# A helical minibinder against a Streptomyces winged helix regulator

The target is a winged helix-turn-helix transcriptional regulator from Streptomyces, possibly one domain of the full protein.

Target sequence: MSTAPRDAVTPKRKAVVAALGVCGERWSLLVILEISQGVHRFGEILEATGAPRNTLANRLHKLQSAGLLERRLYSTQPSRYEYHLTDAGHDLEPVLAGLSCWGDRWVLGGRETCPASGRGCPPQTPGARGRDPLANPREVPDSTDPTDDS

The site is built mainly from helices and loops, and it mixes acidic side chains with exposed backbone and hydrophobic surface. The binder is an 85-residue, three-helix miniprotein that presents helices 1 and 3 to it.

Starting binder: SAQSAAKDILIRMFKRWIRYMERLLKKYKKSPNASKEAIRRLEAILKQAKKLLRAFERTRDARLAYKLSDAKRQFYALINAIRNQ

Predicted complex (target, then binder):
């Protein structure tokens, strides 16, 4: 773990390392994303993330212990809980937005705008060509487009 | 390609949560307090999501993944409103 050539040194590096220690495990940010989108019950989070059951239980426990999630009782006999973001958990939402923008641009190729980055993800540039009538995804034609027969 | 592999992963994820939403709706329809208006709205969102998924599978247009995610958000907003009523 401590293979960094300079332990010092920048406050940004220390802060990012600390954050990764809390939410950097596989599934952790995806779990937070799903809860932020209204998925609150264990079985629903399990289906939404595709995580293995025991892994999801472990991630929820760790995130709760770290103060990013809280459980809320919603049923008795048996007791059943929902998972909700704390204030600290909600403060990760801009981070998730940045990941989403980056993934849209660099992985999926369908990005519209990416204000979170400011680099390599410019806002839509309406004047660059001046002739992009399809910038709005809602104007994508119905699936009858015959452009590709692969 | 890396983009094609990422889109395959997304398709599998969207298929999984659409199947789960179908189960939630089926369960809600059997509830004695089920609202006819709520069922109609949930069915509309699910129908839209299925149409978007089919289009995404055929075209691989990444912009459709955004619309699918929005449909999921709408479905759970309504589900949570029902649960909190």
């Amino acid at each position: 773990m401590s293979t960094a050539p300079r332990d010092a040194v920048t406050p940004k590096r220390k802060a990012v390392v600390a954050a990764l220690g809390v939410c950097g495990e596989r599934w952790s940010l995806l779990v937070i994303l799903e809860i932020s989108q209204g998925v609150h019950r264990f079985g629903e989070i399990l289906e939404a993330t595709g995580a293995p059951r025991n892994t999801l239980a472990n991630r929820l426990h760790k995130l709760q212990s770290a103060g990013l999630l809280e459980r809320r009782l919603y049923s008795t006999q048996p007791s059943r809980y929902e998972y909700h973001l704390t204030d600290a958990g909600h403060d990760l939402e801009p981070v998730l937005a940045g990941l989403s923008c980056w993934g849209d641009r660099w992985v999926l190729g369908g990005r519209e705008t990416c204000p979170a980055s400011g680099r390599g993800c410019p806002p839509q540039t309406p004047g660059a060509r001046g002739r992009d009538p399809l910038a709005n995804p809602r104007e994508v034609p119905d699936s009858t487009d015959p452009t590709d027969d692969s | 390609s890396a983009q094609s592999a990422a889109k395959d992963i997304l398709i599998r994820m969207f298929k999984r949560w659409i199947r789960y939403m179908e189960r939630l709706l089926k369960k809600y329809k059997k509830s004695p307090n089920a609202s006819k208006e709520a069922i109609r709205r949930l069915e509309a969102i699910l129908k839209q999501a299925k149409k978007l998924l089919r289009a995404f599978e055929r075209t691989r247009d990444a912009r459709l993944a955004y619309k699918l995610s929005d449909a999921k958000r709408q479905f759970y907003a309504l589900i949570n409103a029902i649960r909190n009523q």

All structures here are computed, as is every verdict on whether a change strengthens, weakens or preserves binding; nothing is measured. Each variant is made from the best design so far, the baseline, and compared with it. Changes always refer to the binder.

## Helix 1 and the acidic patch

The first change is W17Q, in helix 1, where the tryptophan has no steady contact with the target. The W17Q variant should bind more tightly than the starting design, and it becomes the baseline. The binder shifts, its Q3 leaves target V107, and Q17 packs on target A48 and hydrogen-bonds to its backbone. A slim, flexible amide can probably reach that backbone where a rigid indole cannot.

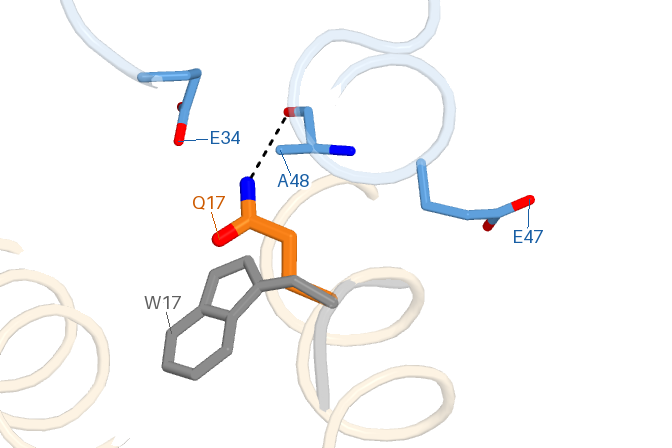
W17Q near target E34, E47 and A48, with the old side chain in gray, the new one in orange and target residues in blue. Only one of the repeated predictions is pictured each time, with dashes for its possible hydrogen bonds; some don't hold up in repeat predictions, and the text doesn't count them.

Next comes A2I+R16Y+R83E. Binder A2 has no stable partner, while R16 packs on target E47 and hydrogen-bonds to its backbone. R83, in helix 3, forms a salt bridge with target E44 and lies against target R41 despite their like charges. This binder is a far weaker predicted hit, and the baseline stays. No reliable pose emerges. Placing a carboxylate beside target E44 is a plausible cause, but the other changes may share the blame.

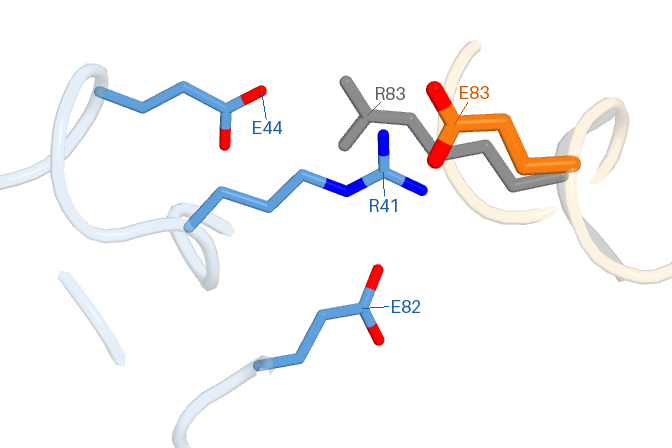
R83E with target R41, E44 and E82.

Here Q3E+Y20A+Y66R is examined. Binder Q3 rests on target L108, Y20 covers target G43, E44 and E47, and Y66, in helix 3, only grazes target D104 and T113. Predicted binding is essentially unaffected, so the changes are not kept. E3 still meets target L108, and A20 retains only target E47. R66 forms a salt bridge with target D104 and a hydrogen bond with target T113. In the shifted pose, binder K7 and Q17 gain hydrogen bonds, while binder Y76 leaves target E44. The new polar contacts may offset the lost aromatic packing.

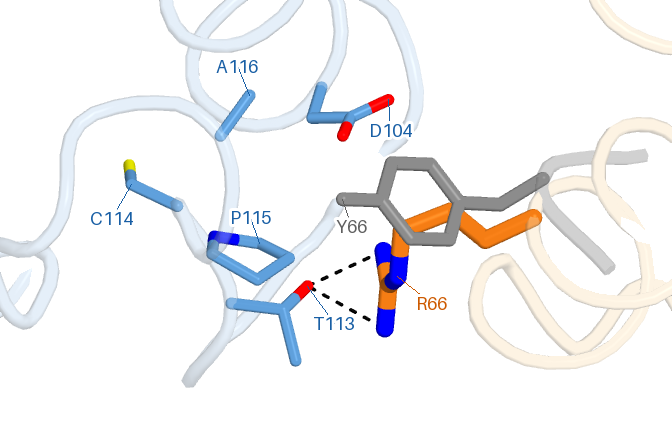
Y66R with target D104, T113 and P115.

## Around target L108

K7A shortens a helix 1 lysine that packs on target L108. The variant should bind less tightly than the baseline and is set aside. The pose moves, and A7 has no lasting contact. Lysine's methylene chain probably serves as a hydrophobic surface for the leucine, which a methyl group is too short to replace.

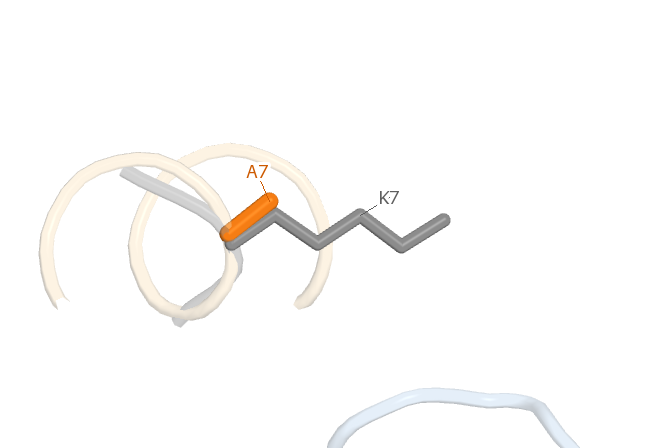
Close-up of K7A, with no target residue near enough to be drawn.

In A6G+A62M+R83Q, binder A6 initially brushes target V107 and L108, A62 brushes target L108, and R83 pairs with target E44. The result is a much weaker predicted hit, and it is dropped. Its placement on the target is too uncertain to read contacts from. Glycine can destabilize a helix and glutamine cannot form a salt bridge, but these effects cannot be separated here.

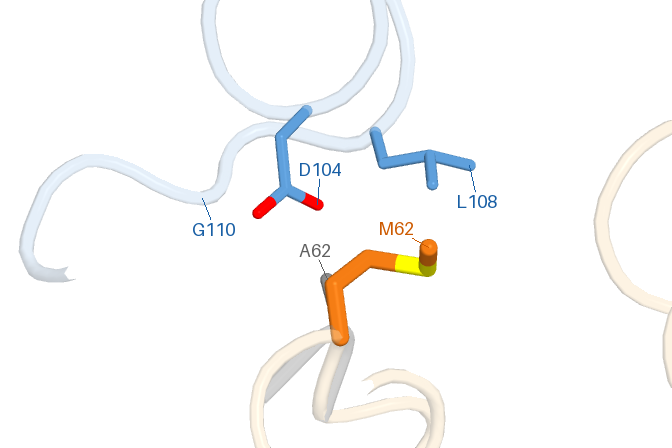
A62M with target D104, L108 and G110.

With A2I+Q17W+A62L, the changes fall on the unengaged A2, on the Q17 that bonds to target A48, and on A62 at the edge of target L108. Predicted binding is greatly diminished, and the baseline stands. In the new pose, I2 skims target V107, and binder L62 and A6 both pack on target L108. However, W17 finds no steady partner and binder Y20 loses target G43. The extra hydrophobic packing apparently fails to make up for the backbone bond.

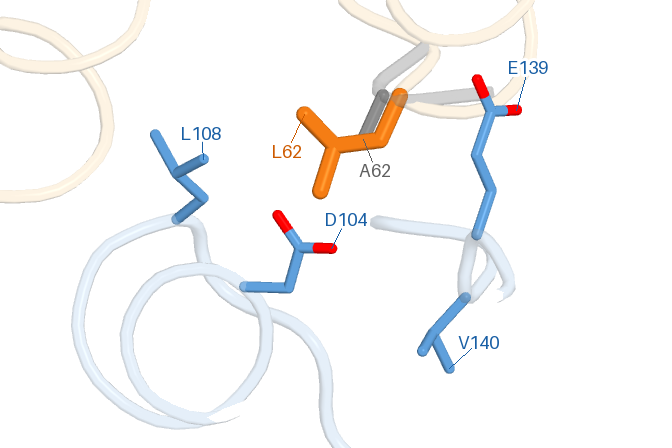
A62L with target D104, L108, E139 and V140.

K7E+L24V+R73H replaces the lysine on target L108 and two marginal residues: L24, which skims target E44, and R73, which skims target Q37. This variant should bind far less tightly and is not retained. It has no dependable pose, so contacts cannot explain the result. Removing positive charge opposite an acidic site may contribute, as may valine's poorer fit in a helix.

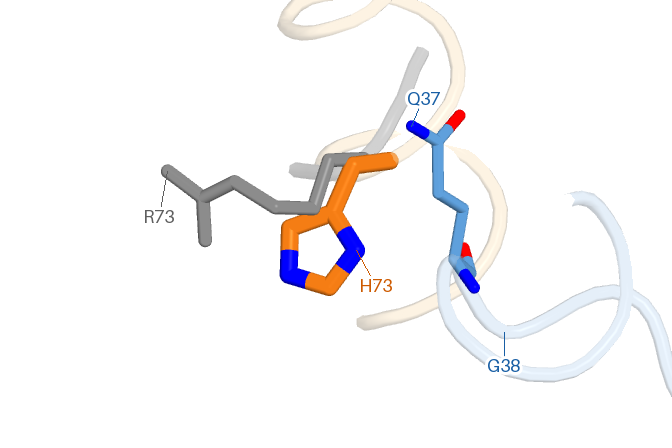
R73H with target Q37 and G38.

## Helix 3 along the site

R83S alters only the arginine that lies against target R41 and pairs with target E44. The serine binder is a far weaker predicted hit, leaving the baseline unchanged. The model no longer places it with any confidence. Because this change stands alone, it shows how much the prediction depends on R83, probably for both its reach and its charge.

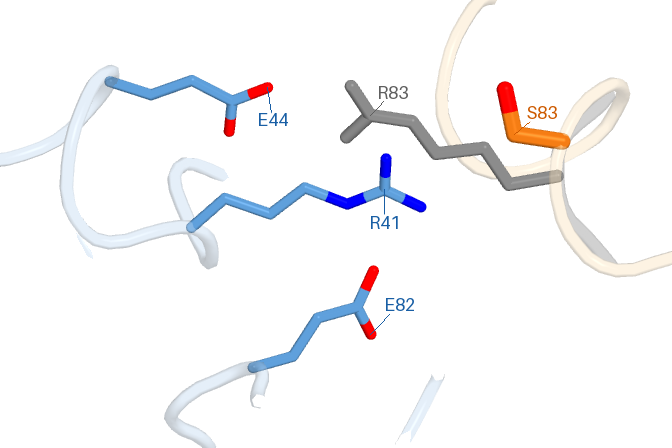
R83S with target R41, E44 and E82.

The next combination is Q3E+Y66H+A77N. Binder Q3 sits on target L108, Y66 makes glancing contact with target D104 and T113, and A77 has no regular partner. Predicted binding is enhanced, and all three changes join W17Q in the new baseline. The pose adjusts, with E3 still on target L108 and N77 still unengaged. H66 packs on target D104 and hydrogen-bonds to it. A compact ring with a nitrogen donor seems well suited to that carboxylate, although no variant isolates its contribution.

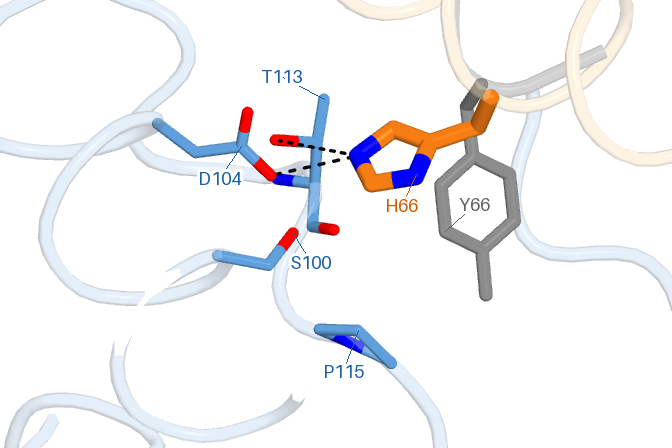
Y66H with target S100, D104, T113 and P115.

Y20A+H66Q+R83Y changes three interface residues: Y20 on target G43, E44 and E47, H66 on target D104, and R83 on target R41 and E44. The variant should bind much less tightly and is rejected. A20 keeps only target E47, and Q66 makes no steady contact, so being polar is apparently not enough there. Y83 packs on target R41 and hydrogen-bonds to target E44, but offers no charge. The binder shifts and gains contacts, including a salt bridge from its R23 to target E47, yet these seem not to cover the losses.

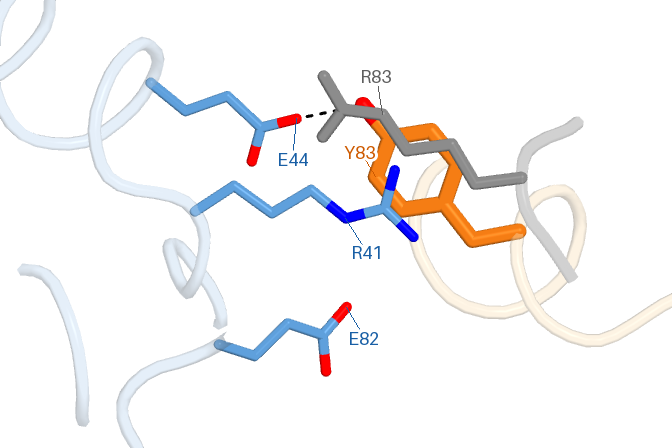
R83Y with target R41, E44 and E82.

## The flanks and the main face

A5E+A38L+E57M alters one position in helix 1 and two in helix 2, none in steady contact with the target. This binder is a comparable predicted hit, so the baseline is kept. E5 and M57 remain unengaged, while L38 packs on target L134. As the pose moves, the binder's own R41 hydrogen-bonds to the backbone of target P133, and binder A81 meets target P133 and L134. This proline-rich tail of the target may be too flexible to reward extra contacts.

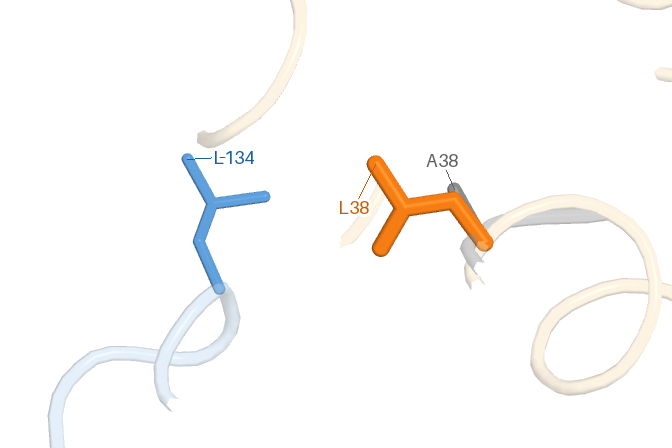
A38L with target L134.

Here A6Y+A62T+R83Y is examined. Both alanines lie at the fringe of target L108, with A6 also near target V107, and R83 holds target E44. Predicted binding falls sharply, and the changes are discarded. No convincing pose is found. The missing salt bridge is a likely factor, but Y83 did appear in a defined pose earlier, so the changes near target L108 may add to the damage.

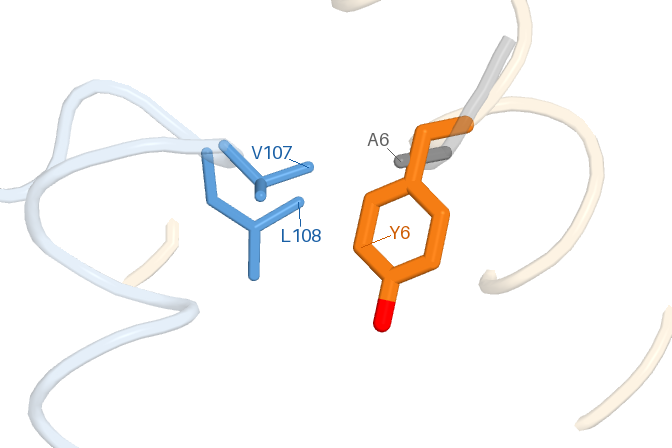
A6Y with target V107 and L108.

Q17I+L64A+R83Q removes the amide bonded to target A48, a leucine that grazes target L134, and the arginine paired with target E44. The variant should bind far more weakly than the baseline, which remains in place. Its orientation on the target is unresolved. Isoleucine has no side-chain donor and glutamine has no charge, so two polar anchors are probably lost together.

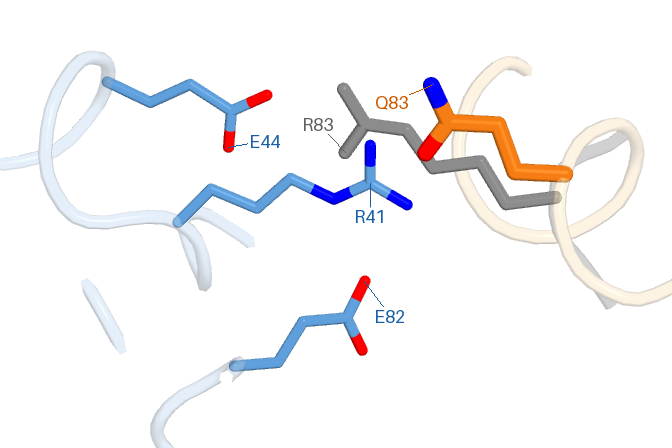
R83Q with target R41, E44 and E82.

In Q17W+Q48E+D70S, only Q17 starts with a steady contact, to target A48; binder Q48 is in helix 2 and D70 in helix 3. This is a much weaker predicted hit and is not carried forward. None of the new residues engages the target, and in the shifted pose binder Y20 again loses target G43. That echoes the earlier return to tryptophan and points to position 17, though the other changes could matter too.

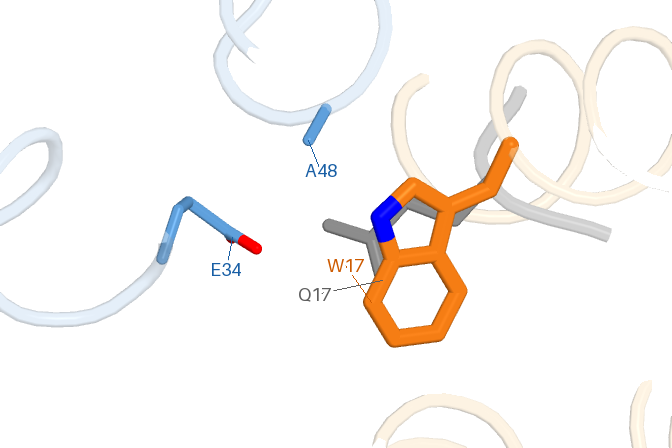
Q17W with target E34 and A48.

Q48D+H66F+K72R changes the unengaged Q48, the H66 bonded to target D104, and K72, which forms a salt bridge with target E34 and a hydrogen bond with target Q37. Predicted binding is strongly diminished, and the baseline holds. The binder moves, and neither D48 nor F66 has a steady contact. R72 keeps the salt bridge but loses the bond to target Q37. Phenylalanine offers a ring without a donor, which plausibly leaves target D104 unsatisfied, though both losses may count.

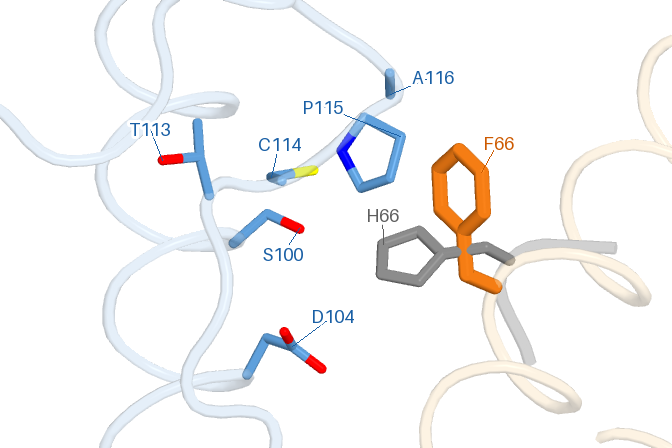
H66F with target S100, D104, T113 and P115.

D61Q changes a residue in the loop before helix 3 that has no stable target contact. The variant should bind about as well as the baseline and is not adopted. The pose shifts, but Q61 is likewise unengaged, suggesting that the charge here matters little.

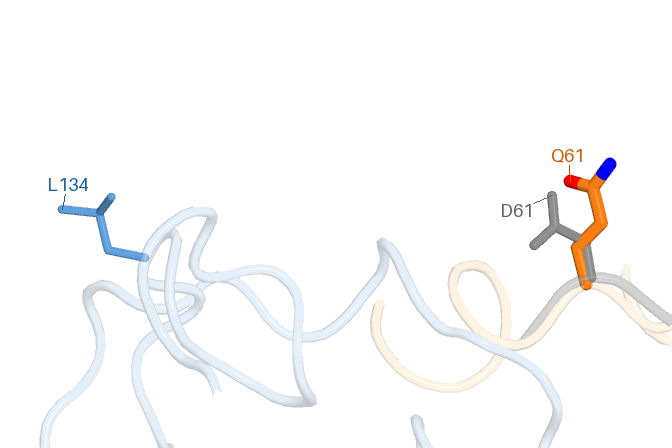
D61Q with target L134.

## The whole interface

The best design carries Q3E+W17Q+Y66H+A77N. It is predicted to bind far better than the starting binder, and its interface is modelled with confidence.

Final binder: SAESAAKDILIRMFKRQIRYMERLLKKYKKSPNASKEAIRRLEAILKQAKKLLRAFERTRDARLAHKLSDAKRQFYNLINAIRNQ

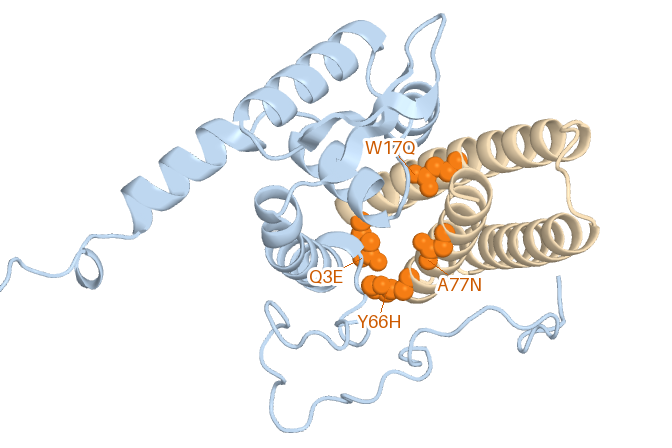
The final complex, with the target in pale blue, the binder in pale orange and side chains that differ from the start as orange spheres.

The predictions favor a binder that answers this target's carboxylates and exposed backbone with well-placed donors. Single changes support arginine at 83 opposite target E44, glutamine at 17 for the backbone of target A48, and a long side chain at 7, where lysine joins binder E3 and L10 on target L108. Histidine at 66 opposite target D104 and lysine at 72 against target E34 and Q37 are also favored, though only on evidence from combined changes.

Around these, binder R16 and N80 hydrogen-bond to the backbones of target E47 and G38. Binder Y20 and Y76 provide broad aromatic packing around target E44, although Y20 can be lost without net predicted cost when other contacts are gained.

The predictions argue against replacing R83, since every variant that does so fares far worse, and against shortening K7. They also disfavor tryptophan or isoleucine at 17 and phenylalanine or glutamine at 66, in the combinations tried. Extra hydrophobic packing on target L108 or L134 brings no predicted gain in these variants, so the polar anchors are the features to preserve first.